The binder covered a stretch of strands and adjoining loops on a cupredoxin domain-containing protein from Gammaproteobacteria, a surface where exposed hydrophobic side chains lay among acidic and basic ones. The binder itself was a 78-residue minibinder that faced this surface with helices 1 and 3. Every structure and binding outcome here was computed, and none was measured.

Target sequence: MTLLYRSFILCCALMSCNVFSRQEFVLVIKDHLFSPSHLYVPQGQKIKIRLLNQDATPEEFESFALNREKVVLGQSEAVLYLGPLQAGEYGFFGDFHPDSAKGTLIVLPENEWIQRQVEHVD

Starting binder: SMRERMFYATFRELDALIDIGEKILDEDAERVAYLVRQADKVLARLEELAAGLGEMERALARKYRRSLERLKGRLAAQ

Predicted starting complex, target first:
Amino acid sequence: MTLLYRSFILCCALMSCNVFSRQEFVLVIKDHLFSPSHLYVPQGQKIKIRLLNQDATPEEFESFALNREKVVLGQSEAVLYLGPLQAGEYGFFGDFHPDSAKGTLIVLPENEWIQRQVEHVD
Amino acid sequence: SMRERMFYATFRELDALIDIGEKILDEDAERVAYLVRQADKVLARLEELAAGLGEMERALARKYRRSLERLKGRLAAQ
């Protein structure tokens, strides 16, 4: 077995590791606001959203369009597993502060998702 | 208080059960069914603890009742 063969096997193993991960997105809650207020995600994939609550009081991600609700305690983190989703816009809000804690999950078709990644837009 | 500490420990346990159930729902429905049965027991305990606490804790318990019912509904649709 040559060194070149071992290097090739190692390279293939590293690429395989990337395929097993669910794509993760982050929503921050601070001052009763979601950041970003417009979160872009790809259609057709299972995704994980990490909710980071930087306020001292509880908040949540609530969405009638997604039929989902997730509480996050103050100064804590929570996870939300979604998808695969159809392309579209899915509103969400925080029920503890619904007038300020608002946002939209924007699910993009694959071609638009790829285009967004090339343009370096977050 | 002791009751308050027990409530939030119970809340975290329930949250973890629901998280795992949501994560693997379309991969292992039999395990999710097991998790739902455990979550039912934990939620009943959470509701009992909330009754002796404030409005925040009672609201949290109601929200997780809804969350568990939603998970059950998605499981039944599998």
């Amino acid at each position: 077995m040559t060194l070149l063969y071992r290097s090739f096997i190692l390279c293939c193993a590293l690429m395989s590791c990337n395929v097993f991960s669910r794509q993760e997105f982050v929503l921050v809650i601070k001052d009763h606001l979601f950041s970003p207020s417009h979160l872009y995600v790809p259609q057709g994939q299972k995704i994980k959203i990490r909710l980071l609550n930087q306020d001292a009081t509880p908040e949540e991600f609530e969405s009638f369009a997604l039929n989902r609700e997730k509480v996050v305690l103050g100064q804590s983190e929570a996870v939300l597993y979604l998808g695969p989703l159809q392309a579209g816009e899915y509103g969400f809000f925080g029920d503890f502060h619904p007038d300020s804690a608002k946002g939209t999950l924007i699910v993009l078709p694959e071609n638009e998702w790829i285009q967004r990644q090339v343009e370096h837009v977050d | 208080s002791m009751r308050e500490r027990m409530f939030y420990a119970t809340f975290r346990e329930l949250d973890a059960l629901i998280d795992i159930g949501e994560k693997i729902l379309d991969e292992d429905a039999e395990r999710v069914a097991y998790l739902v049965r455990q979550a039912d027991k934990v939620l009943a305990r959470l509701e009992e603890l909330a009754a002796g606490l404030g409005e925040m804790e009672r609201a949290l318990a109601r929200k997780y009742r809804r969350s568990l019912e939603r998970l059950k509904g998605r499981l039944a649709a599998q």

Each mutant carried one replacement in the binder and was compared with the working design, meaning the best sequence up to that point.

## Mutant 1: Lys63Asn

Once Lys63Asn was made, the binder was predicted to grip the target probably more loosely than the starting design, which was retained. Lys63, on helix 3, had formed salt bridges with target Glu60, Glu69 and Asp95 while lying against Val71 and Phe96. Asparagine kept only a hydrogen bond to Glu60 and the Val71 contact. Binder Arg66 picked up bridges to target Glu60 and Glu62, but these may not have made up for losing a long, positive side chain among the acids.

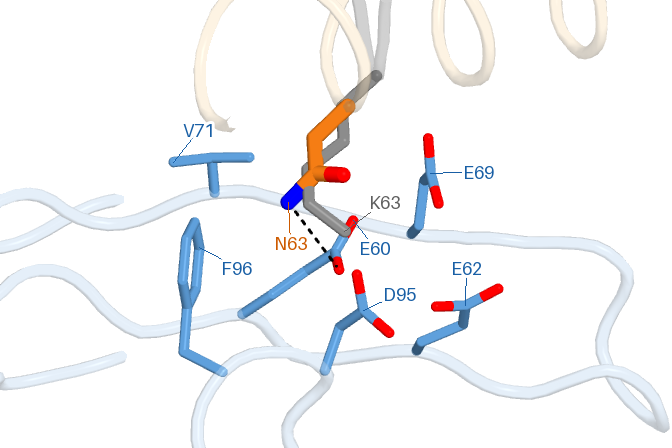
Lys63Asn is shown with the old side chain in gray, the new one in orange, and target Glu60, Glu62, Glu69, Val71, Asp95 and Phe96 in blue. Throughout, dashed lines are the polar contacts of just the one model drawn; the text follows the consensus of the predictions, so the two can differ.

## Mutant 2: Arg66Lys

With Arg66Lys, the predicted affinity fell, so arginine stayed. Lysine preserved this helix 3 position's salt bridge to target Glu69 and added one to Glu62. The cost seemed to fall on its binder neighbors: Lys63 lost its hold on Glu69, and Ser67 lost its hydrogen bond to that residue's backbone.

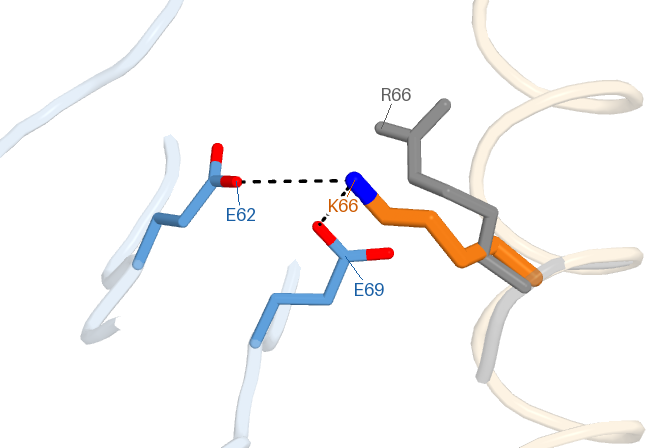
Arg66Lys is shown with target Glu62 and Glu69.

## Mutant 3: Met56Ala

The Met56Ala variant showed greatly reduced binding in the prediction and was dropped. Met56, on helix 3, had rested against the target loop residues Pro58 and Phe96. Alanine is probably too short to cover those nonpolar rings, although the mutant could not be placed reliably on the target, leaving its contacts unknown.

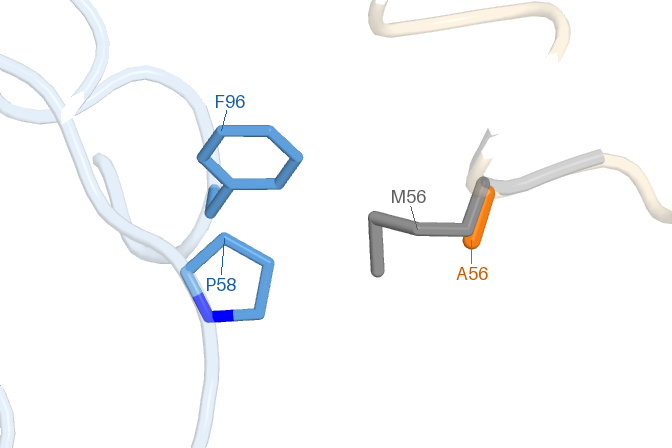
The site of Met56Ala is shown with target Pro58 and Phe96.

## Mutant 4: Met56Gln

Met56Gln was expected to loosen the binder's grip, and methionine was kept. Glutamine still reached target Pro58 but no longer met Phe96. Since it is about as long as methionine but ends in a polar amide, this result and the alanine one suggested that the position needed both reach and hydrophobic character.

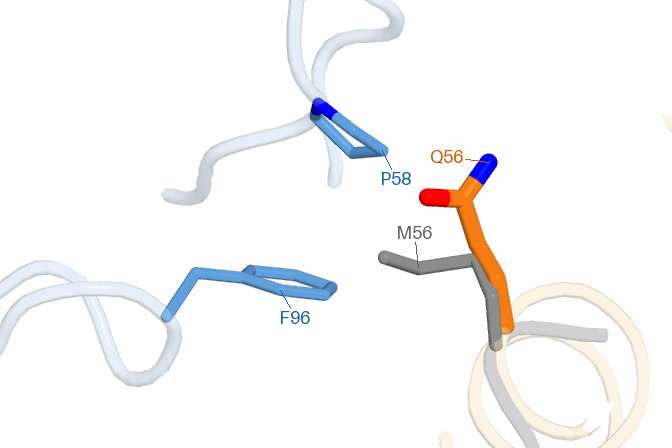
Met56Gln is shown beside target Pro58 and Phe96.

## Mutant 5: Leu60Ile

With Leu60Ile, the computed affinity rose sharply, and this mutant became the working design. Either side chain touched target Val71 from helix 3, so the visible differences lay nearby. Binder Tyr64 gained a hydrogen bond to the Val71 backbone, while binder Lys63 left Val71 and gained a salt bridge to target Glu62. Isoleucine branches closer to the backbone than leucine and may have changed how the helix sat, though the contacts only partly explained so large an effect.

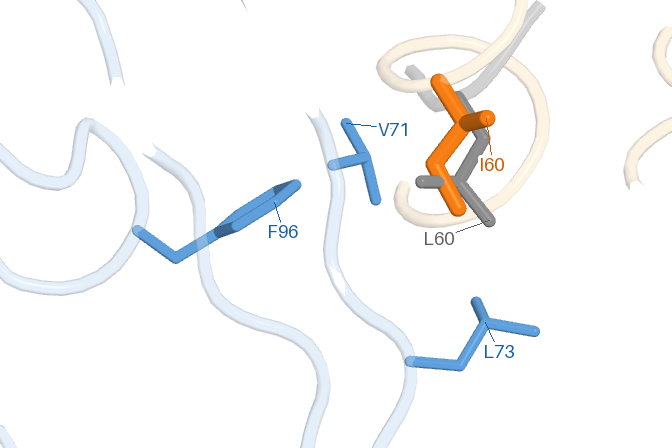
Leu60Ile is shown with target Val71, Leu73 and Phe96.

## Mutant 6: Tyr8Ala

The Tyr8Ala variant showed much weaker modelled binding and was set aside. Tyr8, on helix 1, had leaned on target Leu73, which alanine hardly reached. Farther along, binder Lys23 lost target Arg22 and Tyr81, and binder Asp26 lost target Lys46. Helix 3 gained packing on target Pro58 and Phe96, so removing the ring may have let the binder tilt at the expense of helix 1.

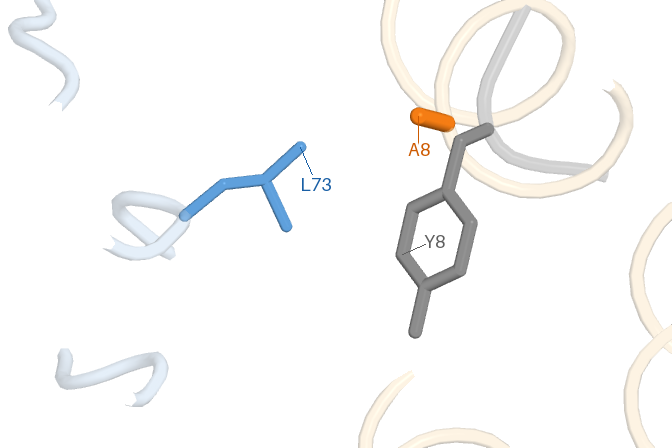
Tyr8Ala is shown next to target Leu73.

## Mutant 7: Glu27Lys

Once Glu27Lys was made, the binder was predicted to hold the target far more loosely, and glutamate stayed. Its salt bridge from helix 1 to target Lys46 gave way to positive charges facing each other, making repulsion the likely cause. Binder Lys23 also shifted its backbone hydrogen bond from target Arg22 to Lys46, and binder Ser67 lost its bond to target Glu69.

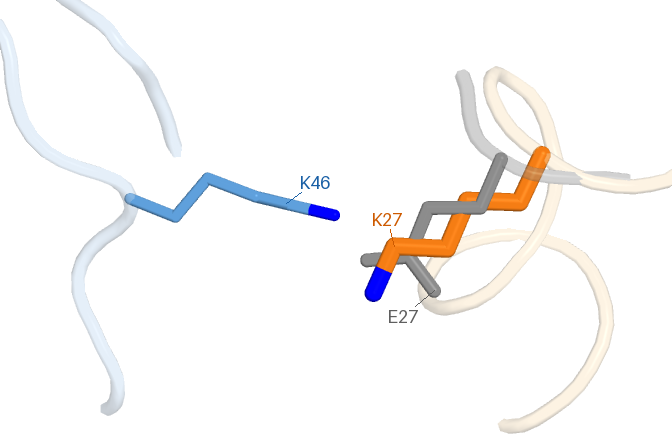
Glu27Lys is shown with target Lys46.

## Mutant 8: Asp15Pro

With Asp15Pro, the predicted affinity fell steeply, and the replacement was discarded. Asp15 had paired with target Lys70 from the middle of helix 1. Proline removes that charge and, lacking a backbone amide hydrogen, tends to break helices. Either could have mattered, but there was no trustworthy model of the complex to inspect.

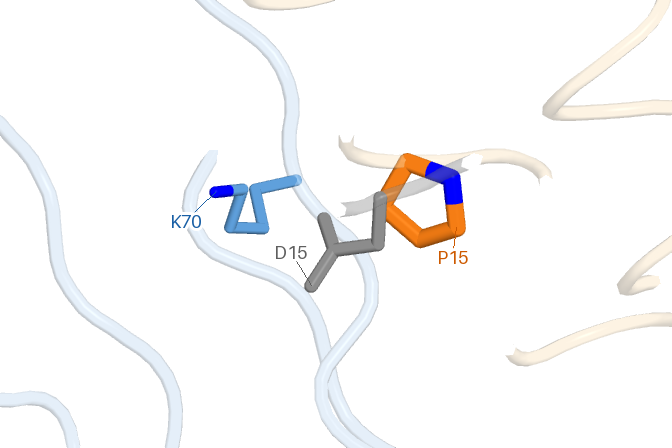
The site of Asp15Pro is shown with target Lys70.

## Mutant 9: Glu22Lys

The Glu22Lys variant showed greatly reduced computed binding and was not kept. Glu22, on helix 1, had lain against target Arg68 and formed a salt bridge with it, whereas lysine found no lasting partner. Binder Lys23 and Asp26 lost contacts as well, while binder Tyr8 and Ile60 moved onto target Pro58. Reversing the charge beside a basic patch probably pushed the binder into a different position.

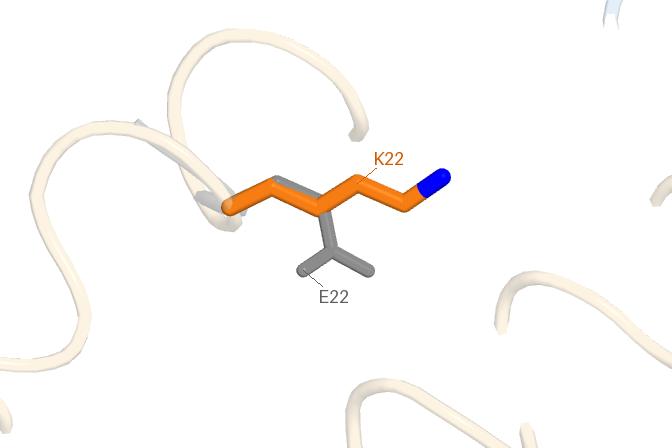
Glu22Lys is shown with the old binder laid onto the new pose, with no target residue close enough to draw.

## Mutant 10: Asp19Asn

Asp19Asn was predicted to tighten the grip, and it joined Ile60 in the working design. On helix 1, the salt bridge to target Lys70 became a hydrogen bond, and the asparagine also settled against target Tyr81. Binder Lys63, Tyr64 and Arg70 gained packing on target Val71, Lys70 and Arg68, respectively, although Lys63 lost its Glu62 bridge. A neutral amide is cheaper to bury than a carboxylate, which may have suited a spot beside an aromatic ring.

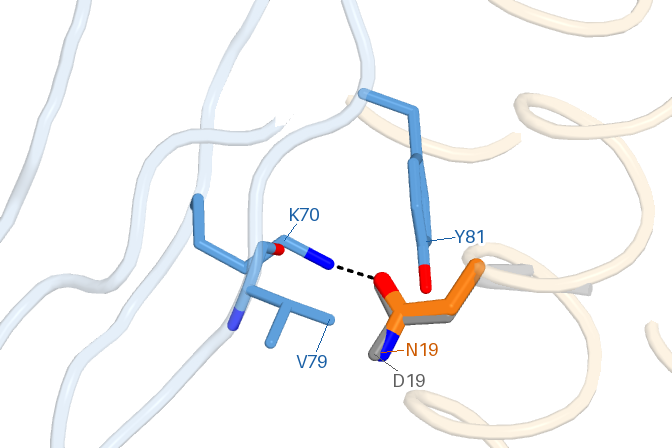
Asp19Asn is shown among target Lys70, Val79 and Tyr81.

## Mutant 11: Asp15Glu

With Asp15Glu, the modelled affinity fell, so aspartate remained. The longer side chain lost the salt bridge to target Lys70 and only grazed Val71, Glu77 and Ala78. Binder Glu22 took up Lys70, and binder Arg12 bonded to target Ser76, apparently without making up the loss. As the charge was unchanged, its placement seemed to matter at position 15.

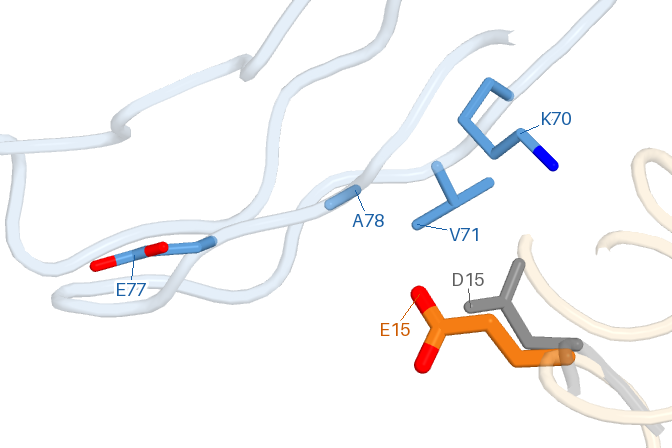
Asp15Glu is shown with target Lys70, Val71, Glu77 and Ala78.

## Mutant 12: Tyr64Thr

The Tyr64Thr variant showed improved predicted binding and became the working design. Tyr64, on helix 3, had covered target Lys70 and Val71 and bonded to the Val71 backbone, while threonine merely brushed Val71. Binder Lys63 also lost its bridge to target Glu69. In exchange, binder Ala59, Ile60 and Arg66 closed onto target Phe96, Pro58 and Glu69, respectively. The smaller residue may have let the rest of the helix sit more snugly.

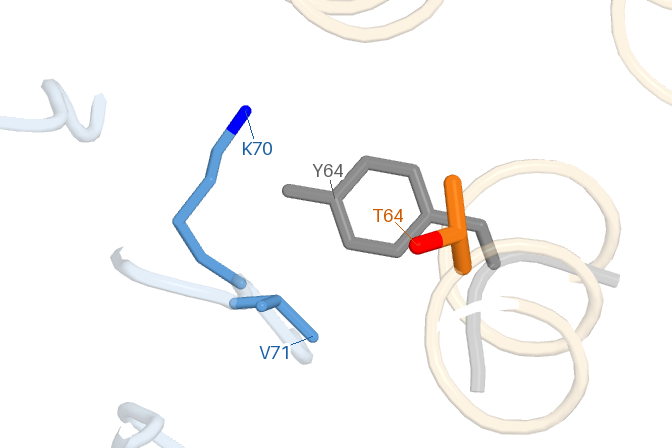
Tyr64Thr is shown beside target Lys70 and Val71.

## Mutant 13: Asp26Lys

Once Asp26Lys was made, the binder was expected to grip about as tightly as before, and the working design stood. This helix 1 position gave up its salt bridge to target Lys46 and lay against target Pro84 instead. The new contact may have offset the loss, or neighboring binder Glu27 may have been partner enough for Lys46.

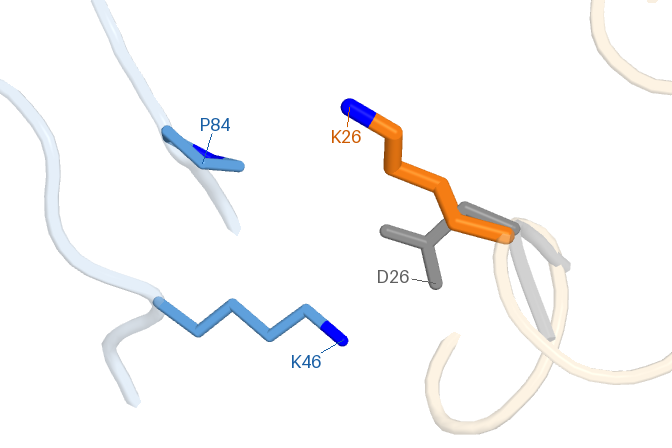
Asp26Lys is shown with target Lys46 and Pro84.

## Mutant 14: Arg66Lys

With Arg66Lys, now made in the updated working design, the predicted affinity stayed about where it was, and arginine was retained. Lysine still touched target Glu69 but formed no salt bridge. Unlike in the second mutant, its neighbors lost nothing, and binder Lys63 already lacked its Glu69 bridge. That difference in background may explain the different outcome.

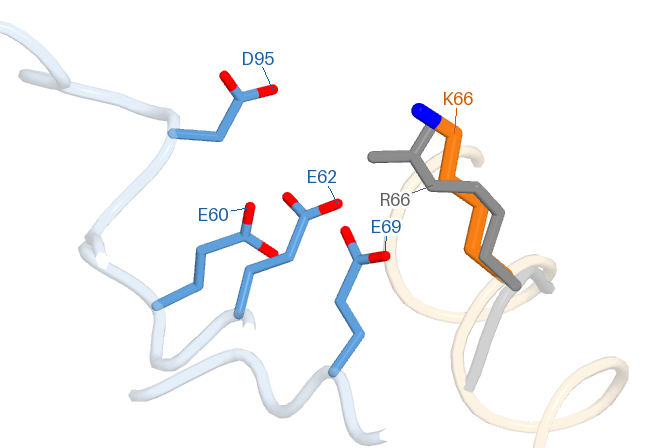
Arg66Lys is shown with target Glu60, Glu62, Glu69 and Asp95.

## Mutant 15: Ala59Leu

The Ala59Leu variant showed essentially unchanged computed binding and was not carried forward. Leucine met target Phe96 from helix 3, as alanine had, and binder Lys63 regained its bridge to target Glu69. There seemed to be room for the extra bulk but little reward for it.

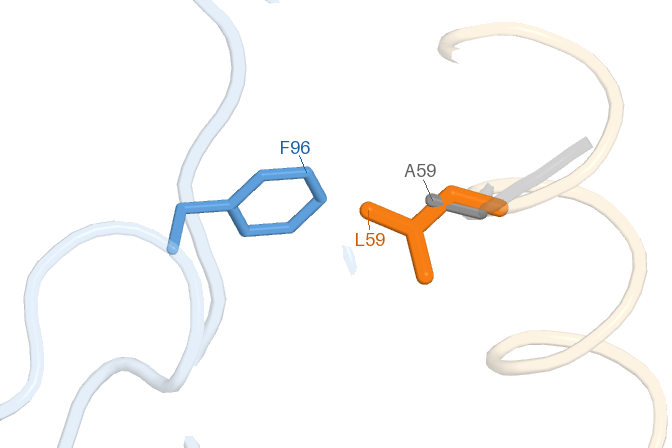
Ala59Leu is shown next to target Phe96.

## Mutant 16: Ile18Ser

Ile18Ser left the predicted grip about the same, and isoleucine stayed. Ile18, on helix 1, had only skimmed target Lys70, and serine made no persistent contact, consistent with a peripheral position. Elsewhere, binder Met56 slipped off target Phe96, perhaps balanced by new contacts from binder Arg66 to target Glu60 and from binder Ser67 to target Glu69.

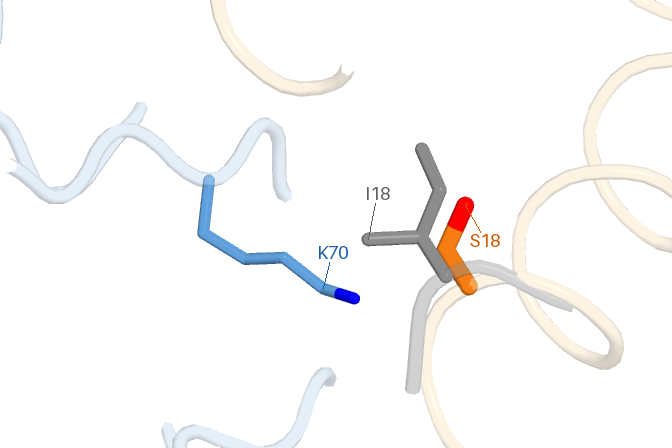
Ile18Ser is shown with target Lys70.

## Mutant 17: Asp26Asn

With Asp26Asn, the modelled affinity held roughly steady, and aspartate was kept. Asparagine lost the bridge to target Lys46 and made only glancing contact with Gly83 and Pro84. Together with Asp26Lys, this suggested that the bridge from position 26 contributed little.

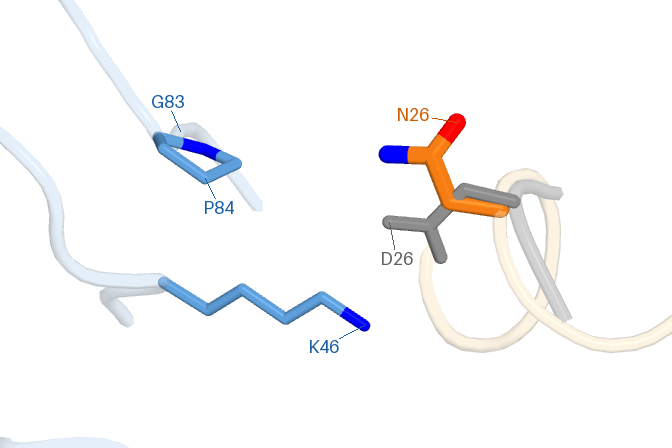
Asp26Asn is shown with target Lys46, Gly83 and Pro84.

## Mutant 18: Ala59Val

The Ala59Val variant showed about the same predicted binding and was not adopted. Valine kept the contact with target Phe96, while binder Glu22 gained packing on target Arg68 and binder Lys63 bridged to target Glu69. As with leucine, the added contacts brought no clear benefit, so alanine appeared sufficient.

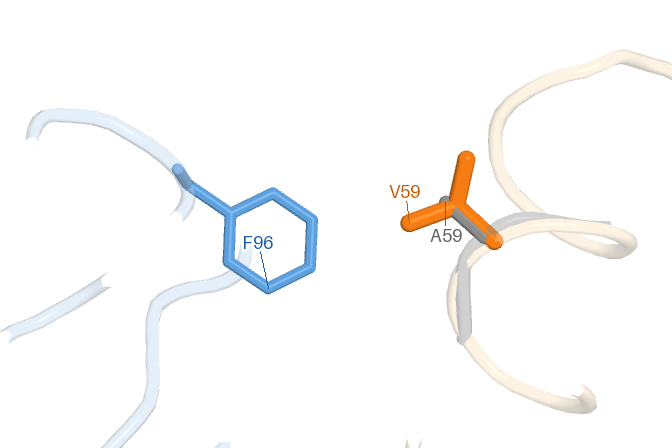
Ala59Val is shown beside target Phe96.

## The resulting design and what the target favored

The best design of the series carried Asp19Asn/Leu60Ile/Tyr64Thr. It was predicted to bind far better than the start, and its interface was modelled with confidence.

Final binder: SMRERMFYATFRELDALINIGEKILDEDAERVAYLVRQADKVLARLEELAAGLGEMERAIARKTRRSLERLKGRLAAQ

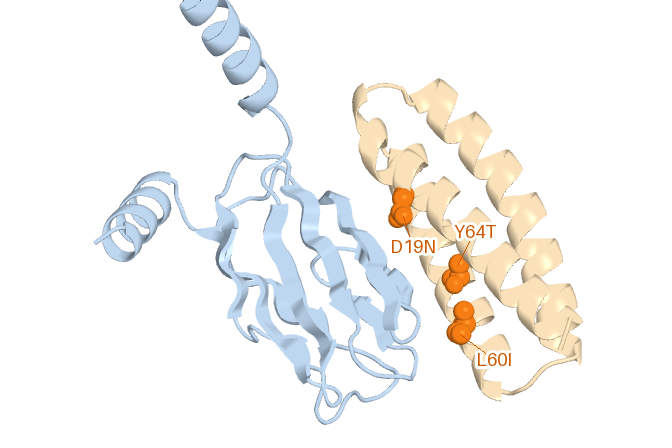
The whole final complex is shown with the target in pale blue, the binder in pale orange, and the side chains of Asp19Asn/Leu60Ile/Tyr64Thr as orange spheres.

The predictions favored hydrophobic cover for target Pro58, Val71, Leu73 and Phe96. On the binder, that meant a large ring at position 8, a long nonpolar methionine at 56 and isoleucine over leucine at 60, with the untested Phe11 alongside. Threonine did better than bulky tyrosine at 64, while alanine, valine and leucine served about equally at 59.

Around that patch, the predictions favored complementary polar groups. Helix 1 did best with Asp15 toward target Lys70, Glu22 near target Arg68 and Glu27 toward target Lys46, but with a neutral asparagine at 19. Helix 3 met the target's acidic cluster with Lys63, Arg66 and the untested Arg70. Lysine was probably preferable to asparagine at 63, and arginine was the safer choice at 66. Binder positions 18 and 26 tolerated the replacements tried.

The changes to avoid, according to the predictions, were alanine at binder position 8, a short or polar residue at 56, a positive charge at 22 or 27, and proline or the longer glutamate at 15.